User: The target is a GCN5-related N-acetyltransferase from Deinococcus: MRDALETPRLLLLPLSRELLMQTLGAGTFRAQGATFGEGWAGEAEVIFPLHLLNLGEEDAVRGSFAVVERASGQATGLLGTKHAPEQGRVEIGYGLTEAGRGQGYATEAVGALLEHLRGWPDVQTVLAETLPDNRPSIRVLEKNSFTLTGRRTDSADGELLCWARPLSQQL
The starting design is a 76-residue minibinder: MKELLNHRERPAILMGVTLYLVGEVIKKAIEKYESGELTPEDYEKAIRDLEKLAEIYEFLAEKYEEAEEKIEEEAQ

In silico complex, binder last:
């Protein structure tokens, strides 16, 4: 099993085969020492079958983590890499439950993920994309020293802002 | 981002995603076969992938049946 990441208020648990399978089921469950309520992963659960398919013989998805609030032991979101690194770059994404928002958790979790990715020999820059009107996500990226690098049009989402953060830069 | 999945619709949506993945595994294997690039290892991986997707589909089908039974119980 890949190691958990720790921050002052959060525990980032590897997105394990167990989490993937149990989330596909209904209801609340316990895994890896935490409690996972319905909807803990939000809409990201729709790609969990793909994660299981790509996982092969590994026990957890590389670079993906459940966000757990230490005080309550409750899972309150998911973050991680969206693809294997390509040409020194990797894109990340995250989402928190409503209960997990408004407390600085996303900023804290993204910071921890960036420090984790610093240990990946094949990653020099982290990328992210946001909808132009998603101000909370924009603020999270800015607080983690991402800079706007451009825009692109996506057939499904329309205009997206593109962000980059070199890992040589300290937080 | 639009709506949270609920227990009634969720298993069916995930079953649909799983069936889409079955199609992608088969299509990729056929493309490799037709181009002469399908190795014995590729074939074995495709089989393992299909078996895993079948397991996921069966699990979701069980959850779908459980959700339907719960709805019937609540409707009396």
């Amino acid at each position: 099993m890949r190691d958990a990441l720790e921050t002052p208020r959060l525990l980032l648990l590897p997105l394990s085969r167990e989490l993937l399978m149990q989330t596909l089921g209904a209801g609340t469950f316990r895994a890896q020492g935490a409690t996972f309520g319905e909807g803990w992963a939000g809409e990201a659960e729709v790609i969990f079958p793909l994660h299981l398919l790509n996982l092969g013989e590994e026990d957890a998805v590389r670079g993906s983590f459940a966000v757990v609030e230490r005080a309550s032991g409750q899972a309150t979101g998911l973050l991680g890499t969206k693809h294997a690194p390509e040409q020194g770059r990797v894109e990340i994404g995250y989402g928190l439950t409503e209960a997990g928002r408004g407390q600085g958790y996303a900023t804290e979790a993204v910071g921890a993920l960036l420090e984790h990715l610093r240990g990946w020999p094949d990653v020099q820059t982290v990328l992210a994309e946001t909808l132009p009107d998603n101000r909370p996500s924009i603020r999270v990226l800015e607080k983690n020293s991402f800079t706007l690098t451009g825009r692109r049009t996506d057939s499904a989402d329309g205009e997206l802002l593109c962000w980059a953060r070199p890992l040589s830069q300290q937080l | 981002m639009k709506e949270l999945l609920n227990h009634r619709e969720r298993p069916a949506i995930l079953m649909g995603v799983t069936l889409y993945l079955v199609g992608e595994v088969i299509k990729k294997a056929i493309e490799k076969y037709e181009s002469g690039e399908l190795t014995p290892e590729d074939y074995e991986k495709a089989i393992r992938d299909l078996e895993k997707l079948a397991e996921i589909y069966e699990f979701l089908a069980e959850k779908y049946e459980e959700a339907e039974e719960k709805i019937e119980e609540e409707a009396q």
Where do they meet?

Reply: All structures and binding outcomes here are computed predictions, not measurements. The binder's two helices cover a largely hydrophobic patch made of target M21, L24, P49, L50, L52 and L53. Beside it, the first helix reaches the target's acidic E45 and its backbone from T23 to G25.

User: Binder L5, in the first helix, rests against target E45. How does L5I compare with the starting design in affinity?

Reply: It matches it closely in predicted affinity, so the start remains the running best. I5 has no lasting target contact, suggesting that the leucine's contact adds little.

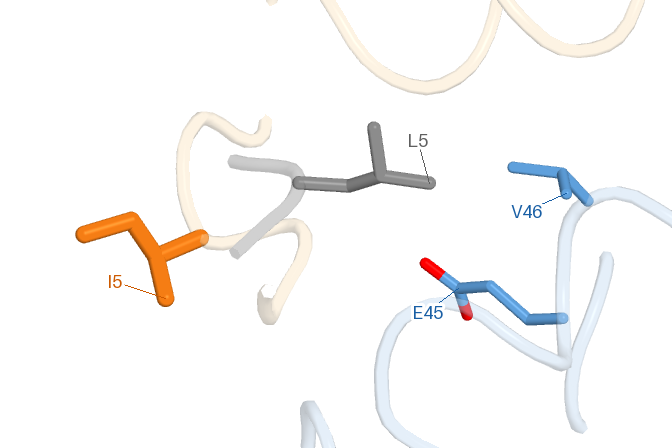
L5I near target E45 and V46, with the old side chain gray, the new one orange and target residues blue. These views use one predicted model apiece and draw its polar contacts as dashes; the discussion ignores those that don't recur across predictions.

User: Binder L5 touches target E45, while L14 and L60, one on each binder helix, meet target L24. Which direction does affinity move with L5V/L14W/L60H?

Reply: Sharply downward in the prediction, and the mutant is dropped. It cannot be placed reliably on the target. A bulky tryptophan and a polar histidine may disturb packing around target L24, but no single substitution can be blamed.

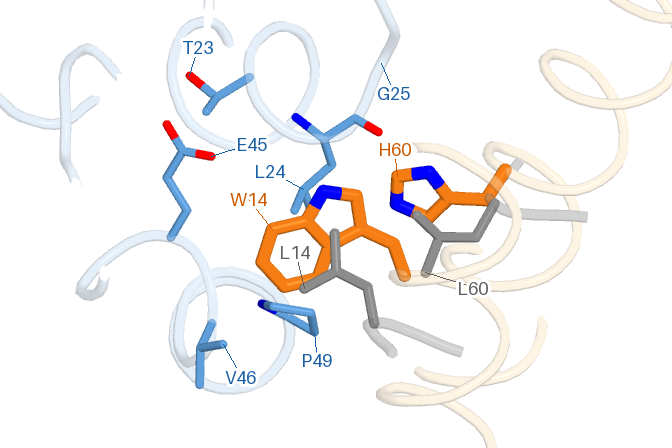
L14W and L60H, with target L24, E45 and P49.

User: Binder R10 forms a salt bridge with target E45, lies against L24 and hydrogen-bonds to the backbone of T23, L24 and G25. Does R10Y leave binding better or worse?

Reply: Far worse, as modelled, so R10 stays. No dependable binding arrangement emerges. Tyrosine lacks arginine's positive charge and multiple hydrogen-bond donors, which this site probably needs.

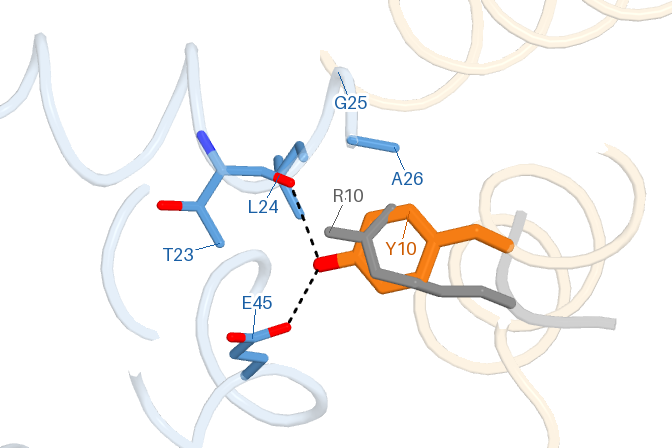
R10Y, with target T23, L24, G25 and E45.

User: Binder P11, in the first helix, has no stable target contact. Does P11L enhance binding?

Reply: Yes, it enhances predicted binding and becomes the running best. L11 only grazes target L24. Binder H7 now meets target A26, and binder R10 gains a hydrogen bond to that residue's backbone while losing its packing against target L24. Removing proline may let the helix form more regularly and reposition its neighbours.

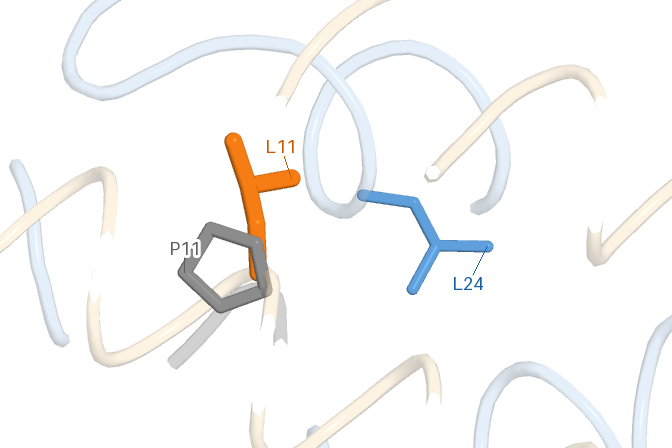
P11L beside target L24.

User: Binder H7 now leans on target A26. Would H7L strengthen the grip?

Reply: No, it weakens the predicted grip, and the running best is unchanged. L7 makes no persistent target contact in this mutant, so losing the contact with A26 is a plausible cause.

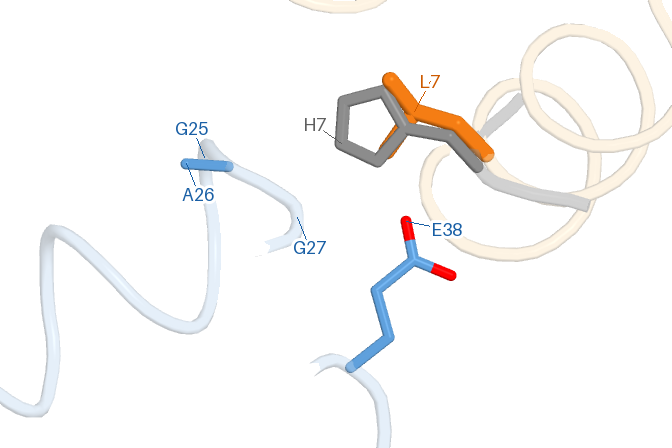
H7L, with target G25, A26, G27 and E38.

User: Binder L14 sits against target L24. How does L14F compare with the running best?

Reply: It far outperforms it in the prediction and is carried forward with P11L. F14 reaches both target L24 and E45. Binder H7 gains a hydrogen bond to the backbone of target G25. Binder R10 gains a salt bridge with target E38, giving up its bond to A26 and its packing on E45. The benefit may come from this rearrangement as well as from the ring itself.

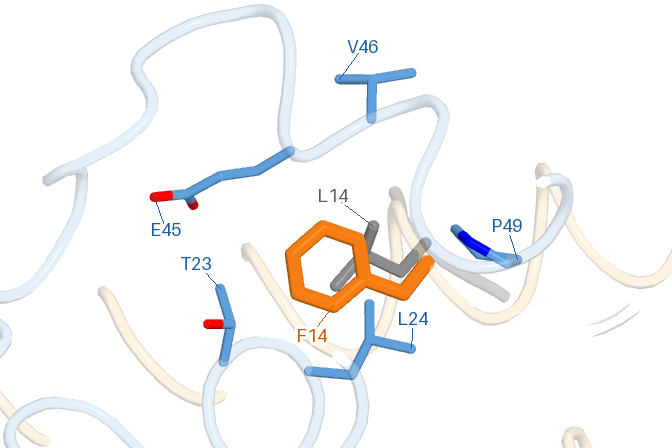
L14F, with target L24, E45, V46 and P49.

User: Binder H7 contacts target G25 and A26, binder F14 contacts target L24 and E45, and binder Y33 has no regular partner on the target. Which way does affinity move with H7L/F14S/Y33A?

Reply: Upward, as computed, making this the running best. L7 rests on target A26, S14 just brushes target L24, E45 and P49, and A33 stays out of contact. Binder E3 now meets target G27 and E38 and hydrogen-bonds to the backbone of T28, while binder R10 loses packing against E38. Perhaps the helix settles differently along the target's loop. No substitution can be credited separately, and since H7L alone was unfavorable earlier, its effect may depend on its neighbours or be outweighed here.

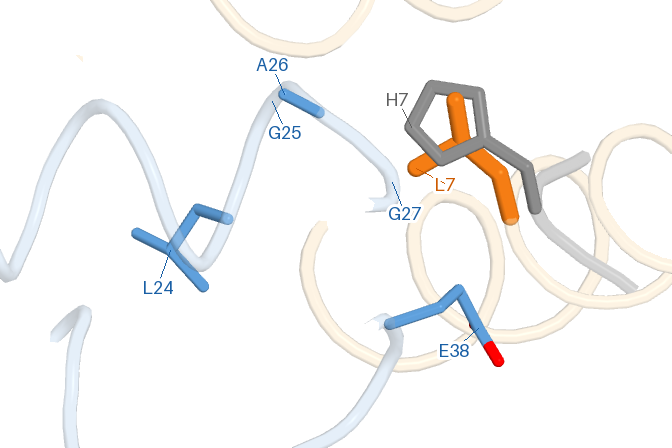
H7L from H7L/F14S/Y33A, with target G25, A26, G27 and E38.

User: Binder I13 skims target V46, and in the second helix D49 and L60 touch target L53 and L24, respectively. Tell me whether I13E/D49L/L60F binds better or worse.

Reply: Much worse, by prediction, so it is discarded. Its position on the target is uncertain. A charge near target V46 or crowding at L24 could be responsible, but the effects cannot be separated.

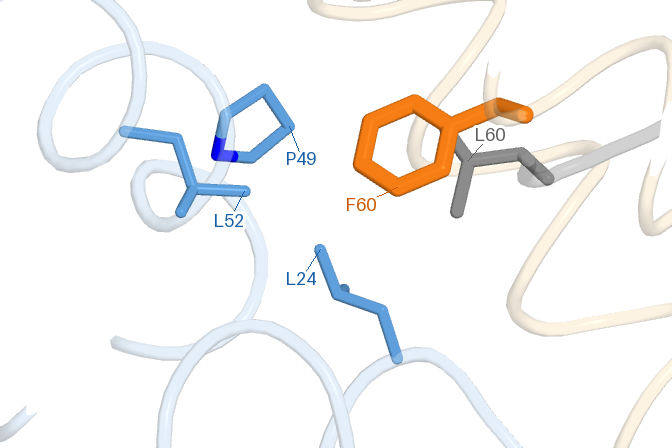
L60F, with target L24, P49 and L52.

User: Binder E9 makes no sustained contact with the target. Does E9K enhance binding?

Reply: No, predicted binding is essentially unaltered, and E9 stays. K9 does not engage the target either, which probably explains why reversing the charge matters so little.

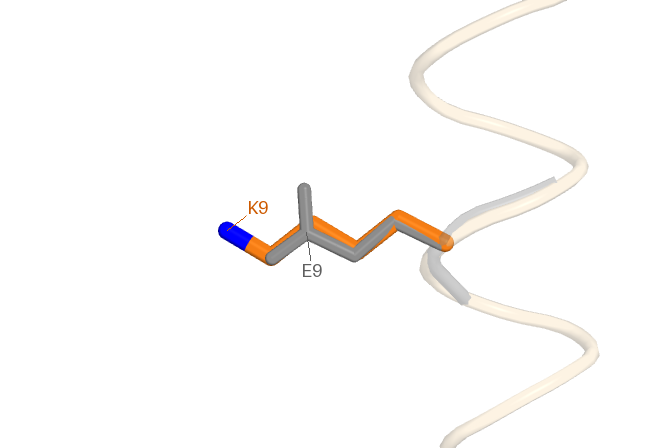
E9K, with no target residue close enough to be drawn.

User: Binder R10 now forms salt bridges with target E38 and E45, touches G39 and hydrogen-bonds to the backbone of T23 and A26. Would R10W strengthen the grip?

Reply: No, it greatly weakens the modelled grip, so R10 is kept. As with tyrosine, no reliable placement appears. An aromatic ring seems a poor substitute for a positive charge between two carboxylates.

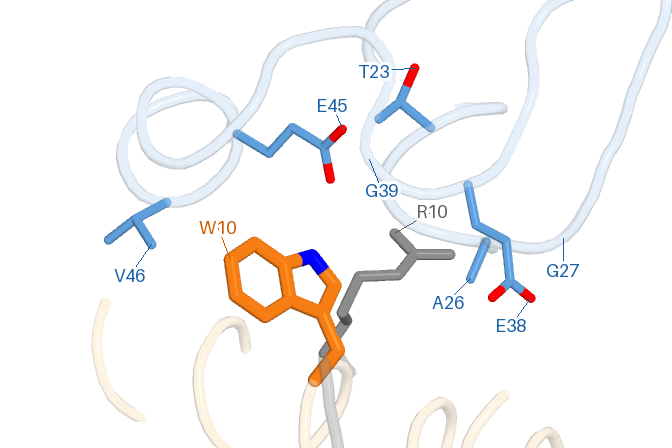
R10W, with target T23, A26, E38 and E45.

User: Binder L7 lies against target A26. How does L7E compare with the running best?

Reply: It falls far short in predicted affinity and is set aside. E7 still touches target A26, but binder E3 loses its hold on target G27, T28 and E38. Another negative charge near target E38 may push this end of the helix away.

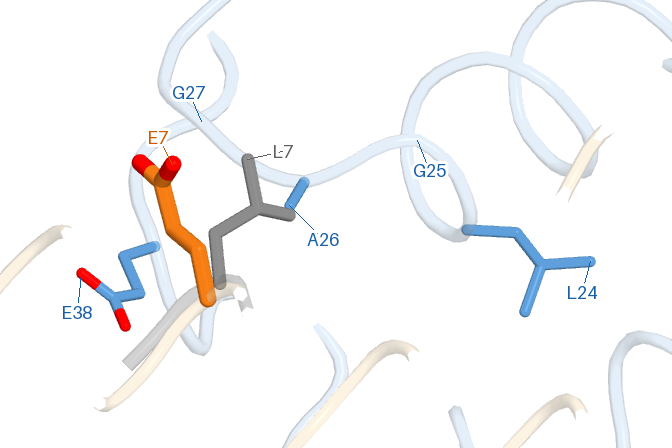
L7E, with target A26, G27 and E38.

User: Binder E3 engages target G27, T28 and E38, binder L7 meets target A26, and binder T18 lightly touches target P49. Where does affinity go with E3K/L7H/T18V?

Reply: Downward in the prediction, so the running best stands. H7 hydrogen-bonds to the target backbone from L24 to A26, and V18 settles against target P49. However, K3 has no steady contact, and binder R10 loses target T23 and G39. Those losses may outweigh the gains, though each substitution's share is unknown.

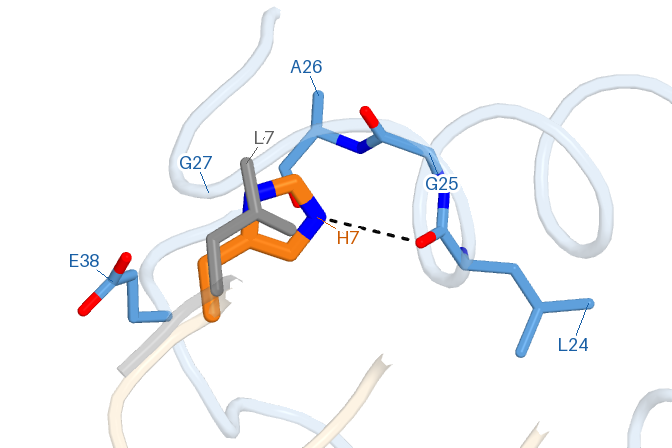
L7H, with target L24, G25, A26 and G27.

User: Binder S14 only brushes target L24, E45 and P49. Does S14E leave binding better or worse?

Reply: Far worse, as computed, and S14 stays. E14 presses against target L24, V46 and P49, while binder E3 loses its contacts. A carboxylate probably fits badly among hydrophobic groups and beside target E45.

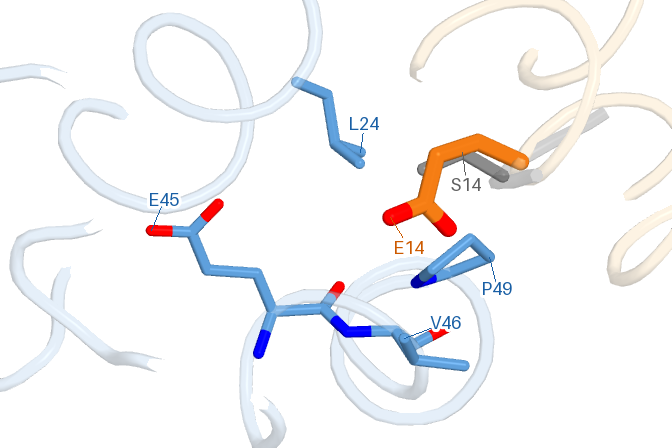
S14E, with target L24, E45, V46 and P49.

User: Binder L7 has target A26 as its partner. Does L7M enhance binding?

Reply: No, it reduces predicted binding, so L7 is retained. M7 reaches target A26 and G27, and binder R10 and L11 gain packing on target A26 and G25, respectively. Binder E3 again disengages, which may cost more than the added packing returns.

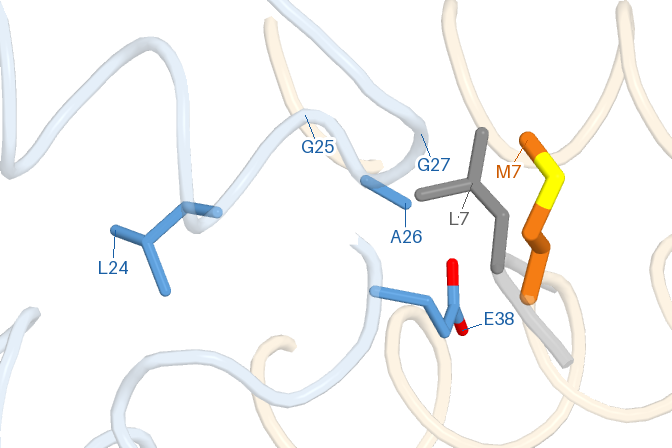
L7M, with target G25, A26, G27 and E38.

User: Binder S14 makes only glancing contact with target L24, E45 and P49. Would S14Y strengthen the grip?

Reply: No, the expected grip weakens, and serine is kept. Y14 lies against target L24, E45 and V46 and hydrogen-bonds to E45, yet binder E3 loses its contacts. Phenylalanine improved on leucine here earlier, so a ring can fit, but in this background it may keep the helix from seating E3.

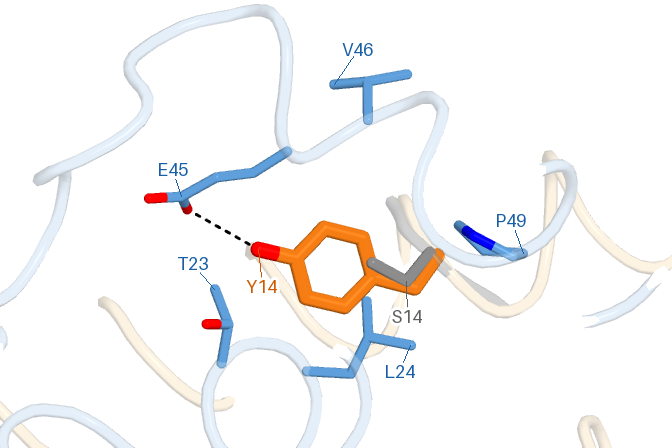
S14Y, with target L24, E45, V46 and P49.

User: Which design comes out best overall?

Reply: The H7L/P11L/L14S/Y33A mutant, which has a confidently modelled interface and is predicted to bind far better than the start: MKELLNLRERLAISMGVTLYLVGEVIKKAIEKAESGELTPEDYEKAIRDLEKLAEIYEFLAEKYEEAEEKIEEEAQ

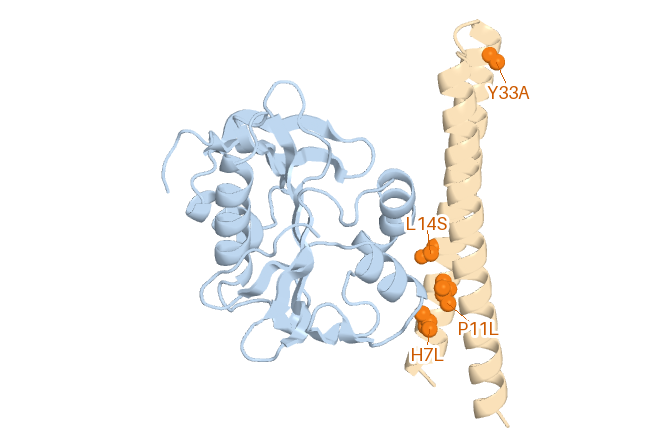
The final complex, with the target pale blue, the binder pale orange and the side chains that differ from the start as orange spheres.

User: What does this target want from a binder?

Reply: The predictions favor arginine at binder position 10, pairing with target E38 and E45 and donating hydrogen bonds to the nearby backbone. They also prefer leucine to proline at 11. In the best design, binder L7 and a small S14 accompany E3's contacts with target G27, T28 and E38. Every mutant that loses those contacts fares worse, although E3 is never changed alone.

The remaining interface is mostly hydrophobic. Binder V17 and L21 cover the area around target P49, binder L53 and I56 meet target L53 and L52, and binder F59 and L60 meet target M21 and L24, though none of these is tested individually.

The predictions argue against aromatic replacements for R10 and against glutamate at 7 or 14. They also disfavor gaining local contacts at the expense of the way the first helix sits along the target's loop.